# Side-chain edits to a minibinder against a Pleocyemata metalloendopeptidase

The site on this Pleocyemata metalloendopeptidase poses a problem of mixed chemistry. Its helices present mostly valine and leucine, which offer shape but no side-chain hydrogen bonds, while polar and charged groups lie among them and in the adjoining loops. A binder has to cover the hydrocarbon without leaving those groups poorly partnered.

Target sequence: MMGHVSEVRLHPPECLNHVGHVAHELMHVLGFVHEHQRLDRDIYINIHWDRIKRGHESNFCPVVVDSLGMPYDAASVLHYGPWAFAKGLEPTITARHANLYGIYLMGQRRNLSRTDIARVNRLYGCEGYYMGDDLPGTVPYNIWNKTRKQQFTH

Starting 69-residue minibinder: MSKRTLARIISILERFRSYSRGPERRALSRVIRVLKRYQRRGRVSRPKIVPVALLELLLFLQARRRRRR

This is the structural model for those sequences.
Amino acid sequence: MMGHVSEVRLHPPECLNHVGHVAHELMHVLGFVHEHQRLDRDIYINIHWDRIKRGHESNFCPVVVDSLGMPYDAASVLHYGPWAFAKGLEPTITARHANLYGIYLMGQRRNLSRTDIARVNRLYGCEGYYMGDDLPGTVPYNIWNKTRKQQFTH
Amino acid sequence: MSKRTLARIISILERFRSYSRGPERRALSRVIRVLKRYQRRGRVSRPKIVPVALLELLLFLQARRRRRR
Repeated sequence: MMGHVSEVRLHPPECLNHVGHVAHELMHVLGFVHEHQRLDRDIYINIHWDRIKRGHESNFCPVVVDSLGMPYDAASVLHYGPWAFAKGLEPTITARHANLYGIYLMGQRRNLSRTDIARVNRLYGCEGYYMGDDLPGTVPYNIWNKTRKQQFTH
Repeated sequence: MSKRTLARIISILERFRSYSRGPERRALSRVIRVLKRYQRRGRVSRPKIVPVALLELLLFLQARRRRRR
């Protein structure tokens, strides 16, 4: 029965046509890593290493990535769910605080979050499109972009 | 955007189109056609056009999915 689990990483065939899974894959192709791998992730979540399936621990290692002035978003289409790679019934990822933004949508694969949309537009410089300035904890785009350009102008 | 990255995007969209019908399929076909035109030119002349088109497509598809039954 290799086709139900090993060939299809996400869901049974009827779930493979879900737009959220396509969005997830496209975000990776556009250059984004998983949200729980942000360098600042440990401010927001706990990784329970002892609960992760043997051989899958590297999926939880932080990656040096640019936050693009965007806040941590547990509801991102790129964020793992609480039981990602769990060997048992206990979660591999828990929130550090009950007020974590997106806490009840952790692991969702239904749609791009507003943070996801803003990150794509910021990364690619899509002027005139949504930049996420209304999201709590966002560095306003004009400020973020100005600081970014100064870093690359010598 | 690299020619390889563009090819990967097209492949993902074509796979999703195979599961799509009606307006969703037509929108996917339209975007795929635009991306293939850029692919054939051997370079991506306006990289911002690709992510904009993809986001607009995804938002359209997401809105359609919410309305279905």

The starting binder met the target mainly through helices 1 and 3. Helix 1 lay along target residues from Asn17 to Val29, while helix 3 reached both that region and the stretch from Asn111 to Tyr129. Each mutant was made from the best design so far and compared with it. All structures were modeled, and the changes in binding are computed estimates that no experiment has tested.

## 1. Thr5Gln and Glu56Lys

Thr5Gln and Glu56Lys together increased predicted affinity. In helix 1, Thr5 had only rested against target Val29; the longer glutamine kept that contact and hydrogen-bonded to the valine's backbone. In helix 3, Glu56 had grazed target Tyr129, whereas lysine packed against it and formed a hydrogen bond. Either edit could have supplied the gain, and both were carried forward.

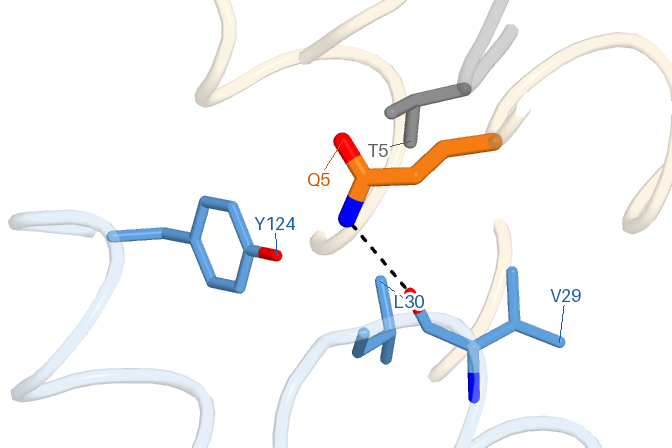
Thr5Gln near target Val29, Leu30 and Tyr124, with the old side chain in gray, the new one in orange and target residues in blue. Throughout, dashed lines are the polar contacts of just the one model drawn; a bond that most other predictions lack is treated as absent in the text.

## 2. Arg8Asp

Predicted affinity decreased sharply with Arg8Asp. The helix 1 arginine had formed a salt bridge with target Glu25 and lain against target Val29. Aspartate made no steady contact, and the binder shifted. Its short, negative side chain probably could neither cover the valine nor pair with the glutamate, and Arg8 was retained.

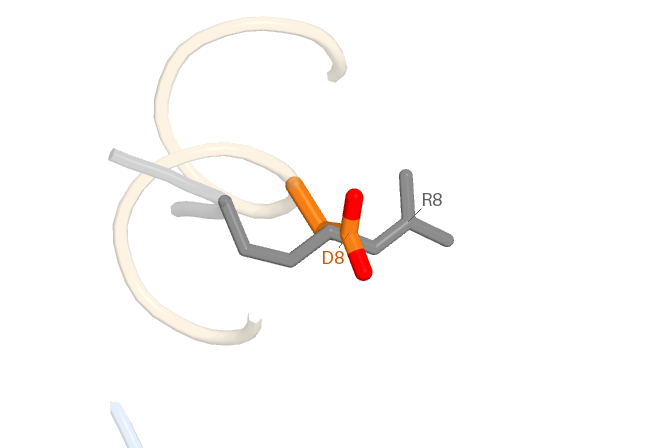
Arg8Asp, with the earlier binder overlaid on the mutant's pose and no target residue near enough to be drawn.

## 3. Val52Ile and Arg65Glu

The mutant carrying Val52Ile and Arg65Glu, both in helix 3, showed an increase in predicted affinity. Isoleucine touched target Cys126 and Tyr129, as valine had. Arg65 had hydrogen-bonded to the backbone of target Arg110, but at the price of bringing like charges together. Glutamate instead hydrogen-bonded to target His18 and lay against target Val19. Relief of repulsion is a plausible explanation, although the edits were not separated. This mutant became the best design so far.

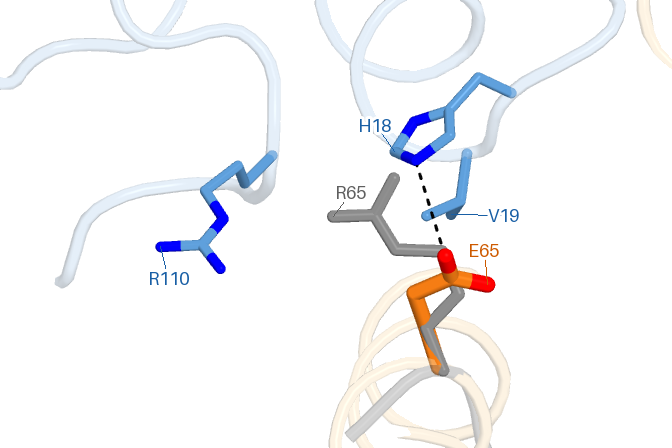
Arg65Glu with target His18, Val19 and Arg110.

## 4. Gln5Trp and Ile52Val

Combining Gln5Trp with Ile52Val produced a large decrease in predicted affinity. Tryptophan still touched target Val29 but lacked the backbone hydrogen bond, and binder Ile12 and Lys48 also lost packing. Val52 kept the same partners as isoleucine, so the bulky ring at position 5 was the likelier, though unproven, cause. Neither edit was kept.

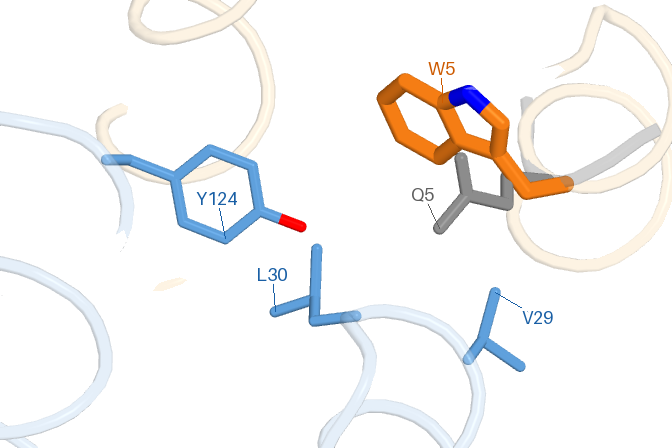
Gln5Trp beside target Val29, Leu30 and Tyr124.

## 5. Gln62His

Gln62His alone greatly decreased predicted affinity. In helix 3, glutamine had packed against target Val19 and Asn111 and hydrogen-bonded to the backbone of target Leu112. The mutant could not be placed reliably, so its contacts were unknown. A shorter, stiffer imidazole may be unable to reproduce the amide's hydrogen-bond geometry. Gln62 stayed.

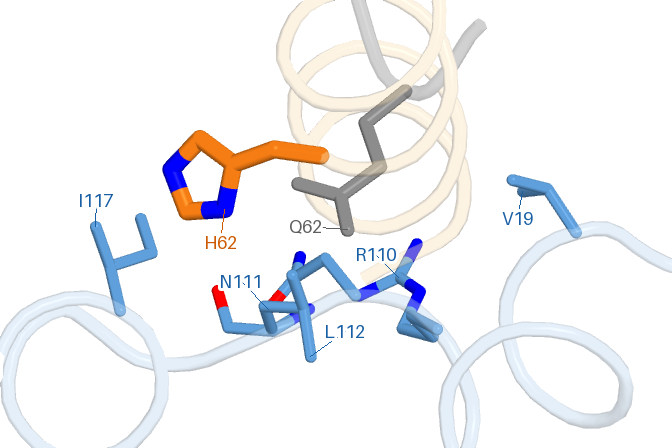
Gln62His overlaid on the earlier design's pose, with target Val19, Arg110, Asn111, Leu112 and Ile117.

## 6. Leu61Ala and Arg69Gly

With Leu61Ala and Arg69Gly, predicted affinity decreased steeply. Alanine in helix 3 still touched target Val19, but the binder moved and helix 1 lost contacts with target Leu16 and Asn17. Neither arginine nor glycine at the binder's C-terminus engaged the target steadily. A methyl group at position 61 may have given too little support over the valine, though the terminal edit could have contributed. Both were discarded.

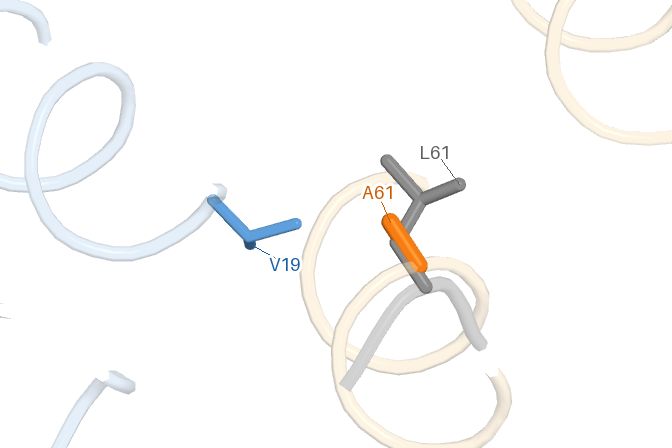
Leu61Ala next to target Val19.

## 7. Phe16Tyr and Lys48Tyr

Phe16Tyr and Lys48Tyr left predicted affinity essentially unchanged. The new ring in helix 1 covered target Asn17, His18, Val19 and Val22, just as phenylalanine had. In helix 3, Tyr48 kept contact with target Cys126 but gave up the lysine's packing and backbone hydrogen bond at target Gly125. That bond appeared dispensable, unless the edits offset each other. The pair was not adopted.

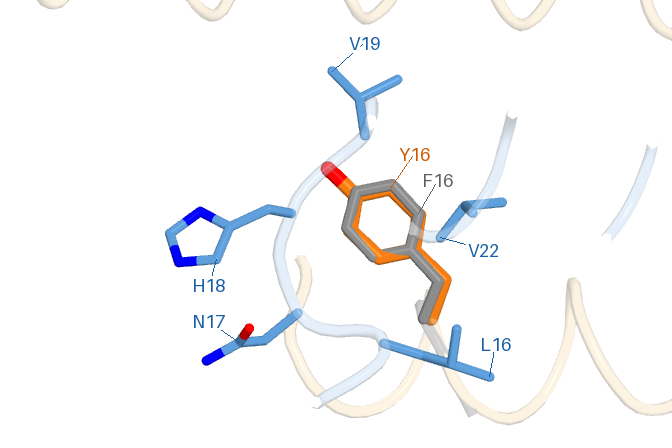
Phe16Tyr among target Leu16, Asn17, His18, Val19 and Val22.

## 8. Leu55Met

Predicted affinity held steady with Leu55Met. Leucine in helix 3 had packed against target Val120, and methionine reached target Leu112 as well. Both side chains suit this nonpolar patch, and the cost of ordering a more flexible one may have canceled the added contact. Leu55 remained.

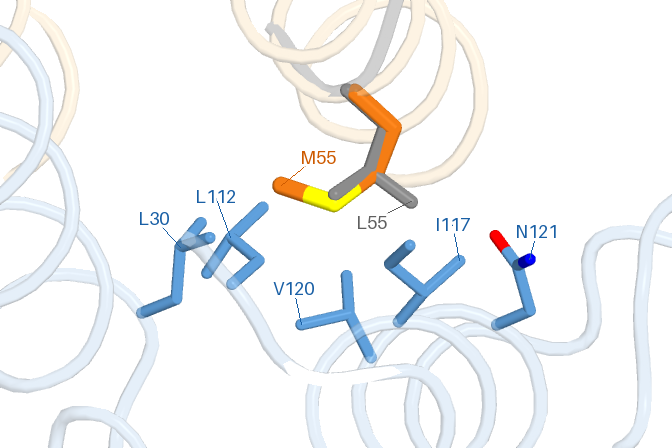
Leu55Met with target Leu30, Leu112, Ile117, Val120 and Asn121.

## 9. Lys56Ala

Lys56Ala caused a large decrease in predicted affinity. The lysine had lain against target Tyr129, and without it the model found no dependable binding arrangement. Lysine's methylene chain can cover an aromatic ring that alanine probably cannot reach. The starting glutamate had also brushed this tyrosine, so length may have mattered as well as charge. Lys56 was kept.

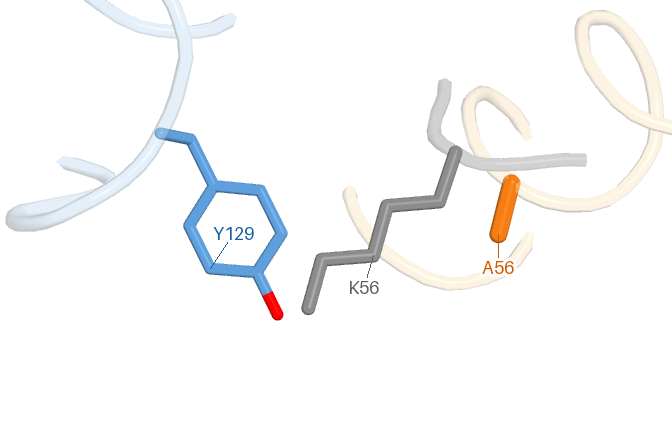
Lys56Ala and target Tyr129.

## 10. Ile9Ala

Ile9Ala made little difference to predicted affinity. Isoleucine in helix 1 had packed against target Leu26 and Val29, which alanine only skimmed. Binder Met1 gained a contact with target Leu30 and may have compensated. Close packing from position 9 thus seemed optional, but the edit was not carried forward.

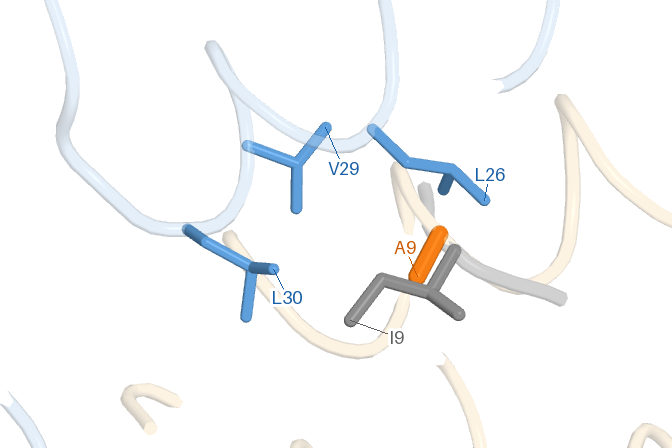
Ile9Ala facing target Leu26, Val29 and Leu30.

## 11. Tyr19Arg and Ile49Pro

For Tyr19Arg with Ile49Pro, predicted affinity decreased heavily, and the binder's placement became uncertain. Tyr19 in helix 1 had covered target Leu16 and Asn17, a job that flexible, charged arginine may do poorly. Ile49 had no steady target contact, but proline lacks a backbone NH and could have distorted helix 3. The causes could not be separated, and both edits were dropped.

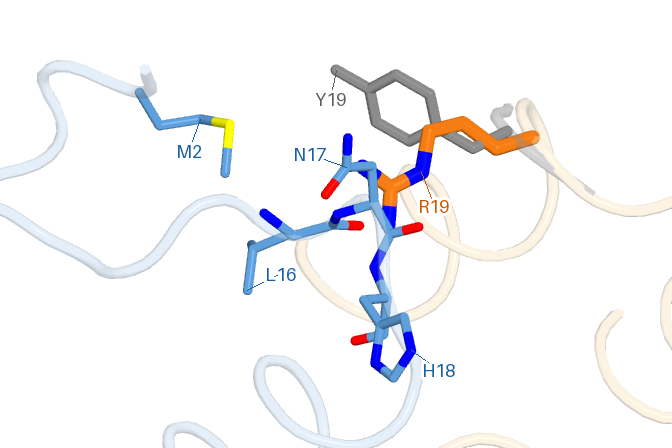
Tyr19Arg superimposed on the earlier design's pose, with target Met2, Leu16, Asn17 and His18.

## 12. Pro51Val

Predicted affinity increased with Pro51Val. Proline in helix 3 had packed against target Tyr124, and valine engaged both Tyr124 and Cys126. Binder Pro47 also came to rest on that tyrosine, while binder Met1 left it and Lys48 lost its hydrogen bond to target Gly125. The branched side chain probably fitted this nonpolar surface better, and restoring a backbone NH may have steadied the helix. This mutant became the best design so far.

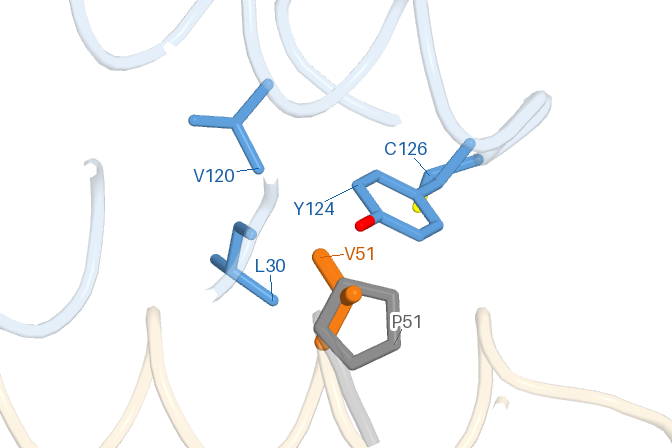
Pro51Val with target Leu30, Val120, Tyr124 and Cys126.

## 13. Ile12Phe and Arg66Ser

Ile12Phe and Arg66Ser decreased predicted affinity substantially. Phenylalanine in helix 1 kept target Glu25 and Leu26 but exchanged Leu16 for Val22. Nearby, binder Arg8, Ile9 and Phe16 lost contact with target Val29, Leu26 and Asn17, respectively, although new contacts formed elsewhere. Position 66 in helix 3 had no steady partner in either form, which suggested, without proving, that the larger ring disturbed the seating of helix 1. Neither edit was retained.

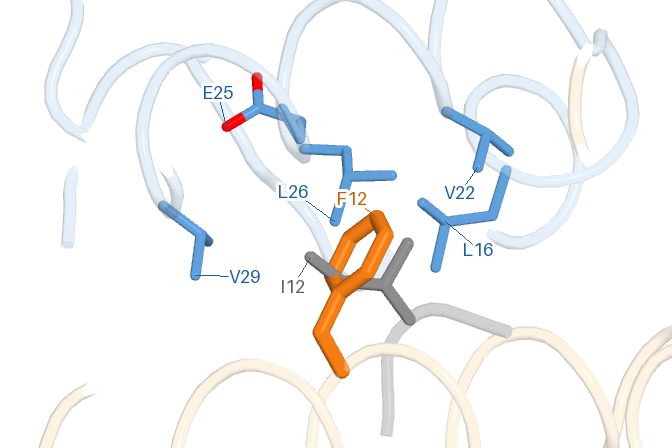
Ile12Phe amid target Leu16, Val22, Glu25, Leu26 and Val29.

## 14. Phe16Met and Ile52Ala

No clear change in predicted affinity followed Phe16Met and Ile52Ala. Methionine kept target Val19 and Val22 while releasing Asn17 and His18, and alanine kept target Tyr129 but not Cys126. Binder Glu65 gained a hydrogen bond to the backbone of target Val19. Binder Lys56 lost its packing on target Tyr129, so the contacts did not fully explain this tolerance, nor the severity of Lys56Ala. The best design so far was unchanged.

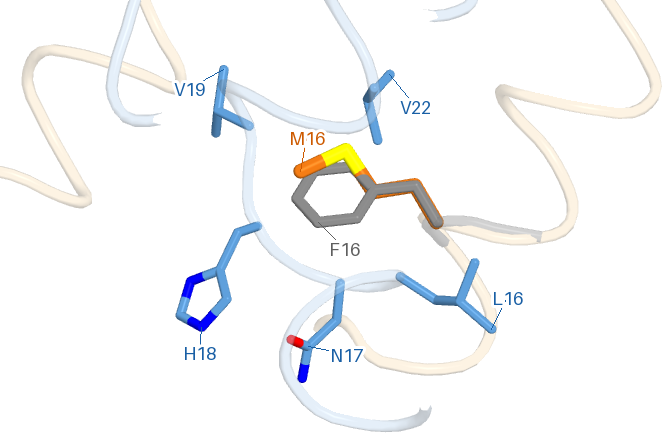
Phe16Met beside target Leu16, Asn17, His18, Val19 and Val22.

## 15. Ile9Tyr and Pro47Ala

A large decrease in predicted affinity accompanied Ile9Tyr and Pro47Ala, and no reliable complex emerged. Ile9 had faced target Leu26 and Val29, while Pro47 in helix 3 had rested on target Tyr124. Since alanine was tolerated at position 9, crowding by tyrosine was more plausible than loss of the isoleucine's packing. Removal of the proline could also have been responsible. Both edits were set aside.

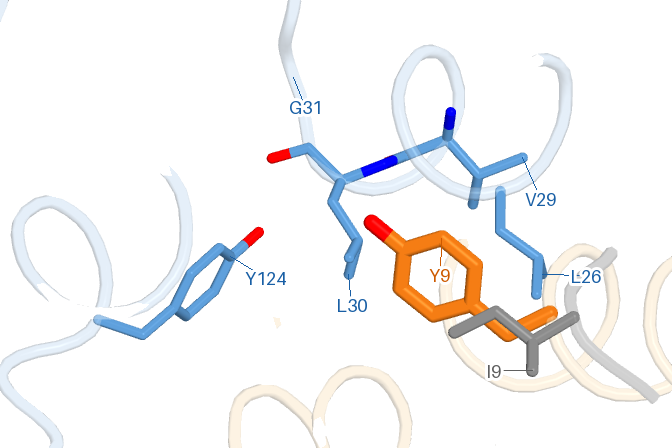
Ile9Tyr overlaid on the earlier design's pose, with target Leu26, Val29, Leu30, Gly31 and Tyr124.

## 16. Leu61Ile

Leu61Ile gave about the same predicted affinity. Isoleucine preserved the contact with target Val19, and binder Lys48 regained its backbone hydrogen bond to target Gly125 without evident benefit. Alongside the alanine mutant, this suggested that hydrocarbon bulk mattered more than branching at position 61. Leucine was kept.

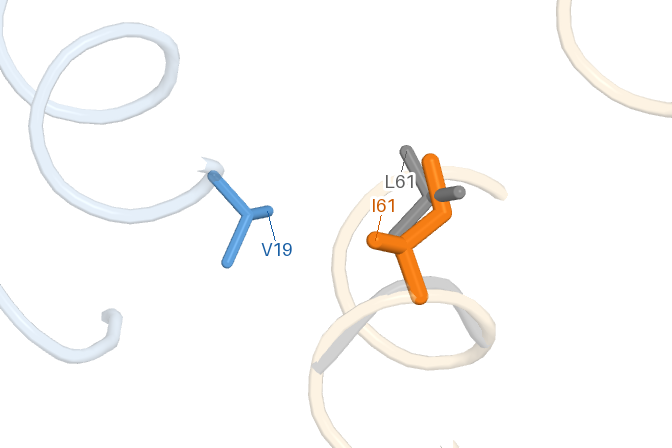
Leu61Ile against target Val19.

## 17. Phe16Gly and Leu55Lys

Phe16Gly with Leu55Lys sharply decreased predicted affinity and left the binding arrangement unresolved. Glycine removed the side chain that had covered target Val19 and Val22, which both tyrosine and methionine had reached, and it tends to loosen helices. Lysine introduced a charge where leucine had met nonpolar target Val120. Either could have accounted for the loss, and neither was carried forward.

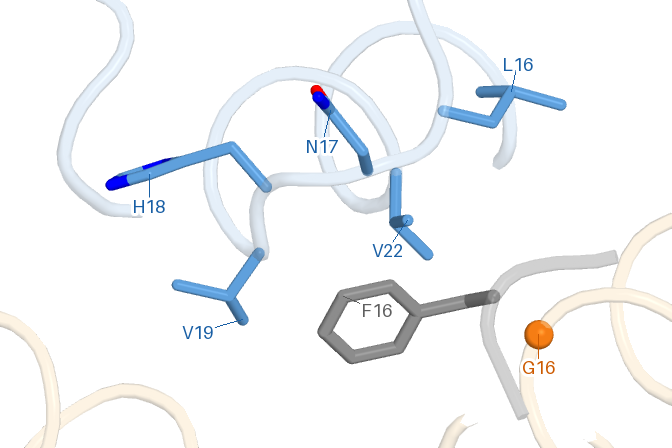
Phe16Gly laid onto the earlier design's pose, with target Leu16, Asn17, His18, Val19 and Val22.

## The best design

Mutant 12 was the best overall, carrying Thr5Gln, Pro51Val, Val52Ile, Glu56Lys and Arg65Glu. Its predicted affinity was far higher than that of the starting design, and its interface was modeled with confidence.

Final sequence: MSKRQLARIISILERFRSYSRGPERRALSRVIRVLKRYQRRGRVSRPKIVVIALLKLLLFLQARERRRR

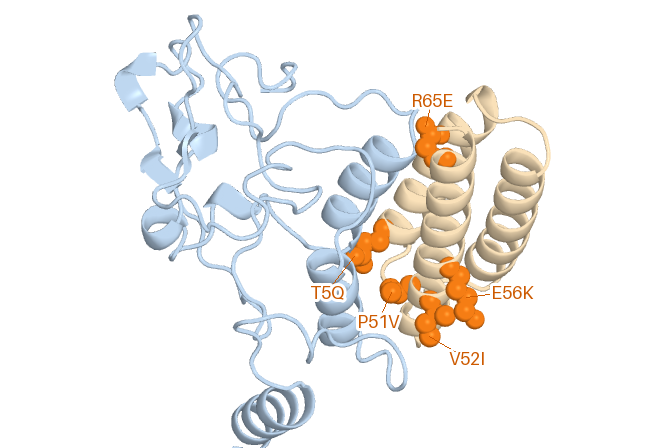
The final complex, with the target in pale blue, the binder in pale orange and side chains that differ from the start as orange spheres.

## What this target wants from a binder

The predictions favored a nonpolar core with well-placed polar side chains around it. In binder helix 3, that meant valine at 51 against target Tyr124 and Cys126, leucine or methionine at 55 over target Val120, and leucine or isoleucine at 61 over target Val19. Binder Leu58 and Leu59 also packed in this core but were never varied. In helix 1, the models favored Ile12, Tyr19 and a sizable, largely nonpolar residue at 16, on evidence from paired edits. Positions 9 and 52 tolerated alanine, the latter alongside Phe16Met.

Among the binder's polar residues, single edits supported Arg8 near target Glu25 and Val29, Lys56 by target Tyr129, and Gln62 at the backbone of target Leu112. Paired edits supported Gln5 at the backbone of target Val29 and Glu65 at target His18.

The predictions argued against Asp8, Ala56 and His62 in the binder. Less certainly, they disfavored large aromatics at 5, 9 and 12, glycine at 16, arginine at 19, proline at 49, lysine at 55, alanine at 47 or 61, and a positive charge at 65 beside target Arg110.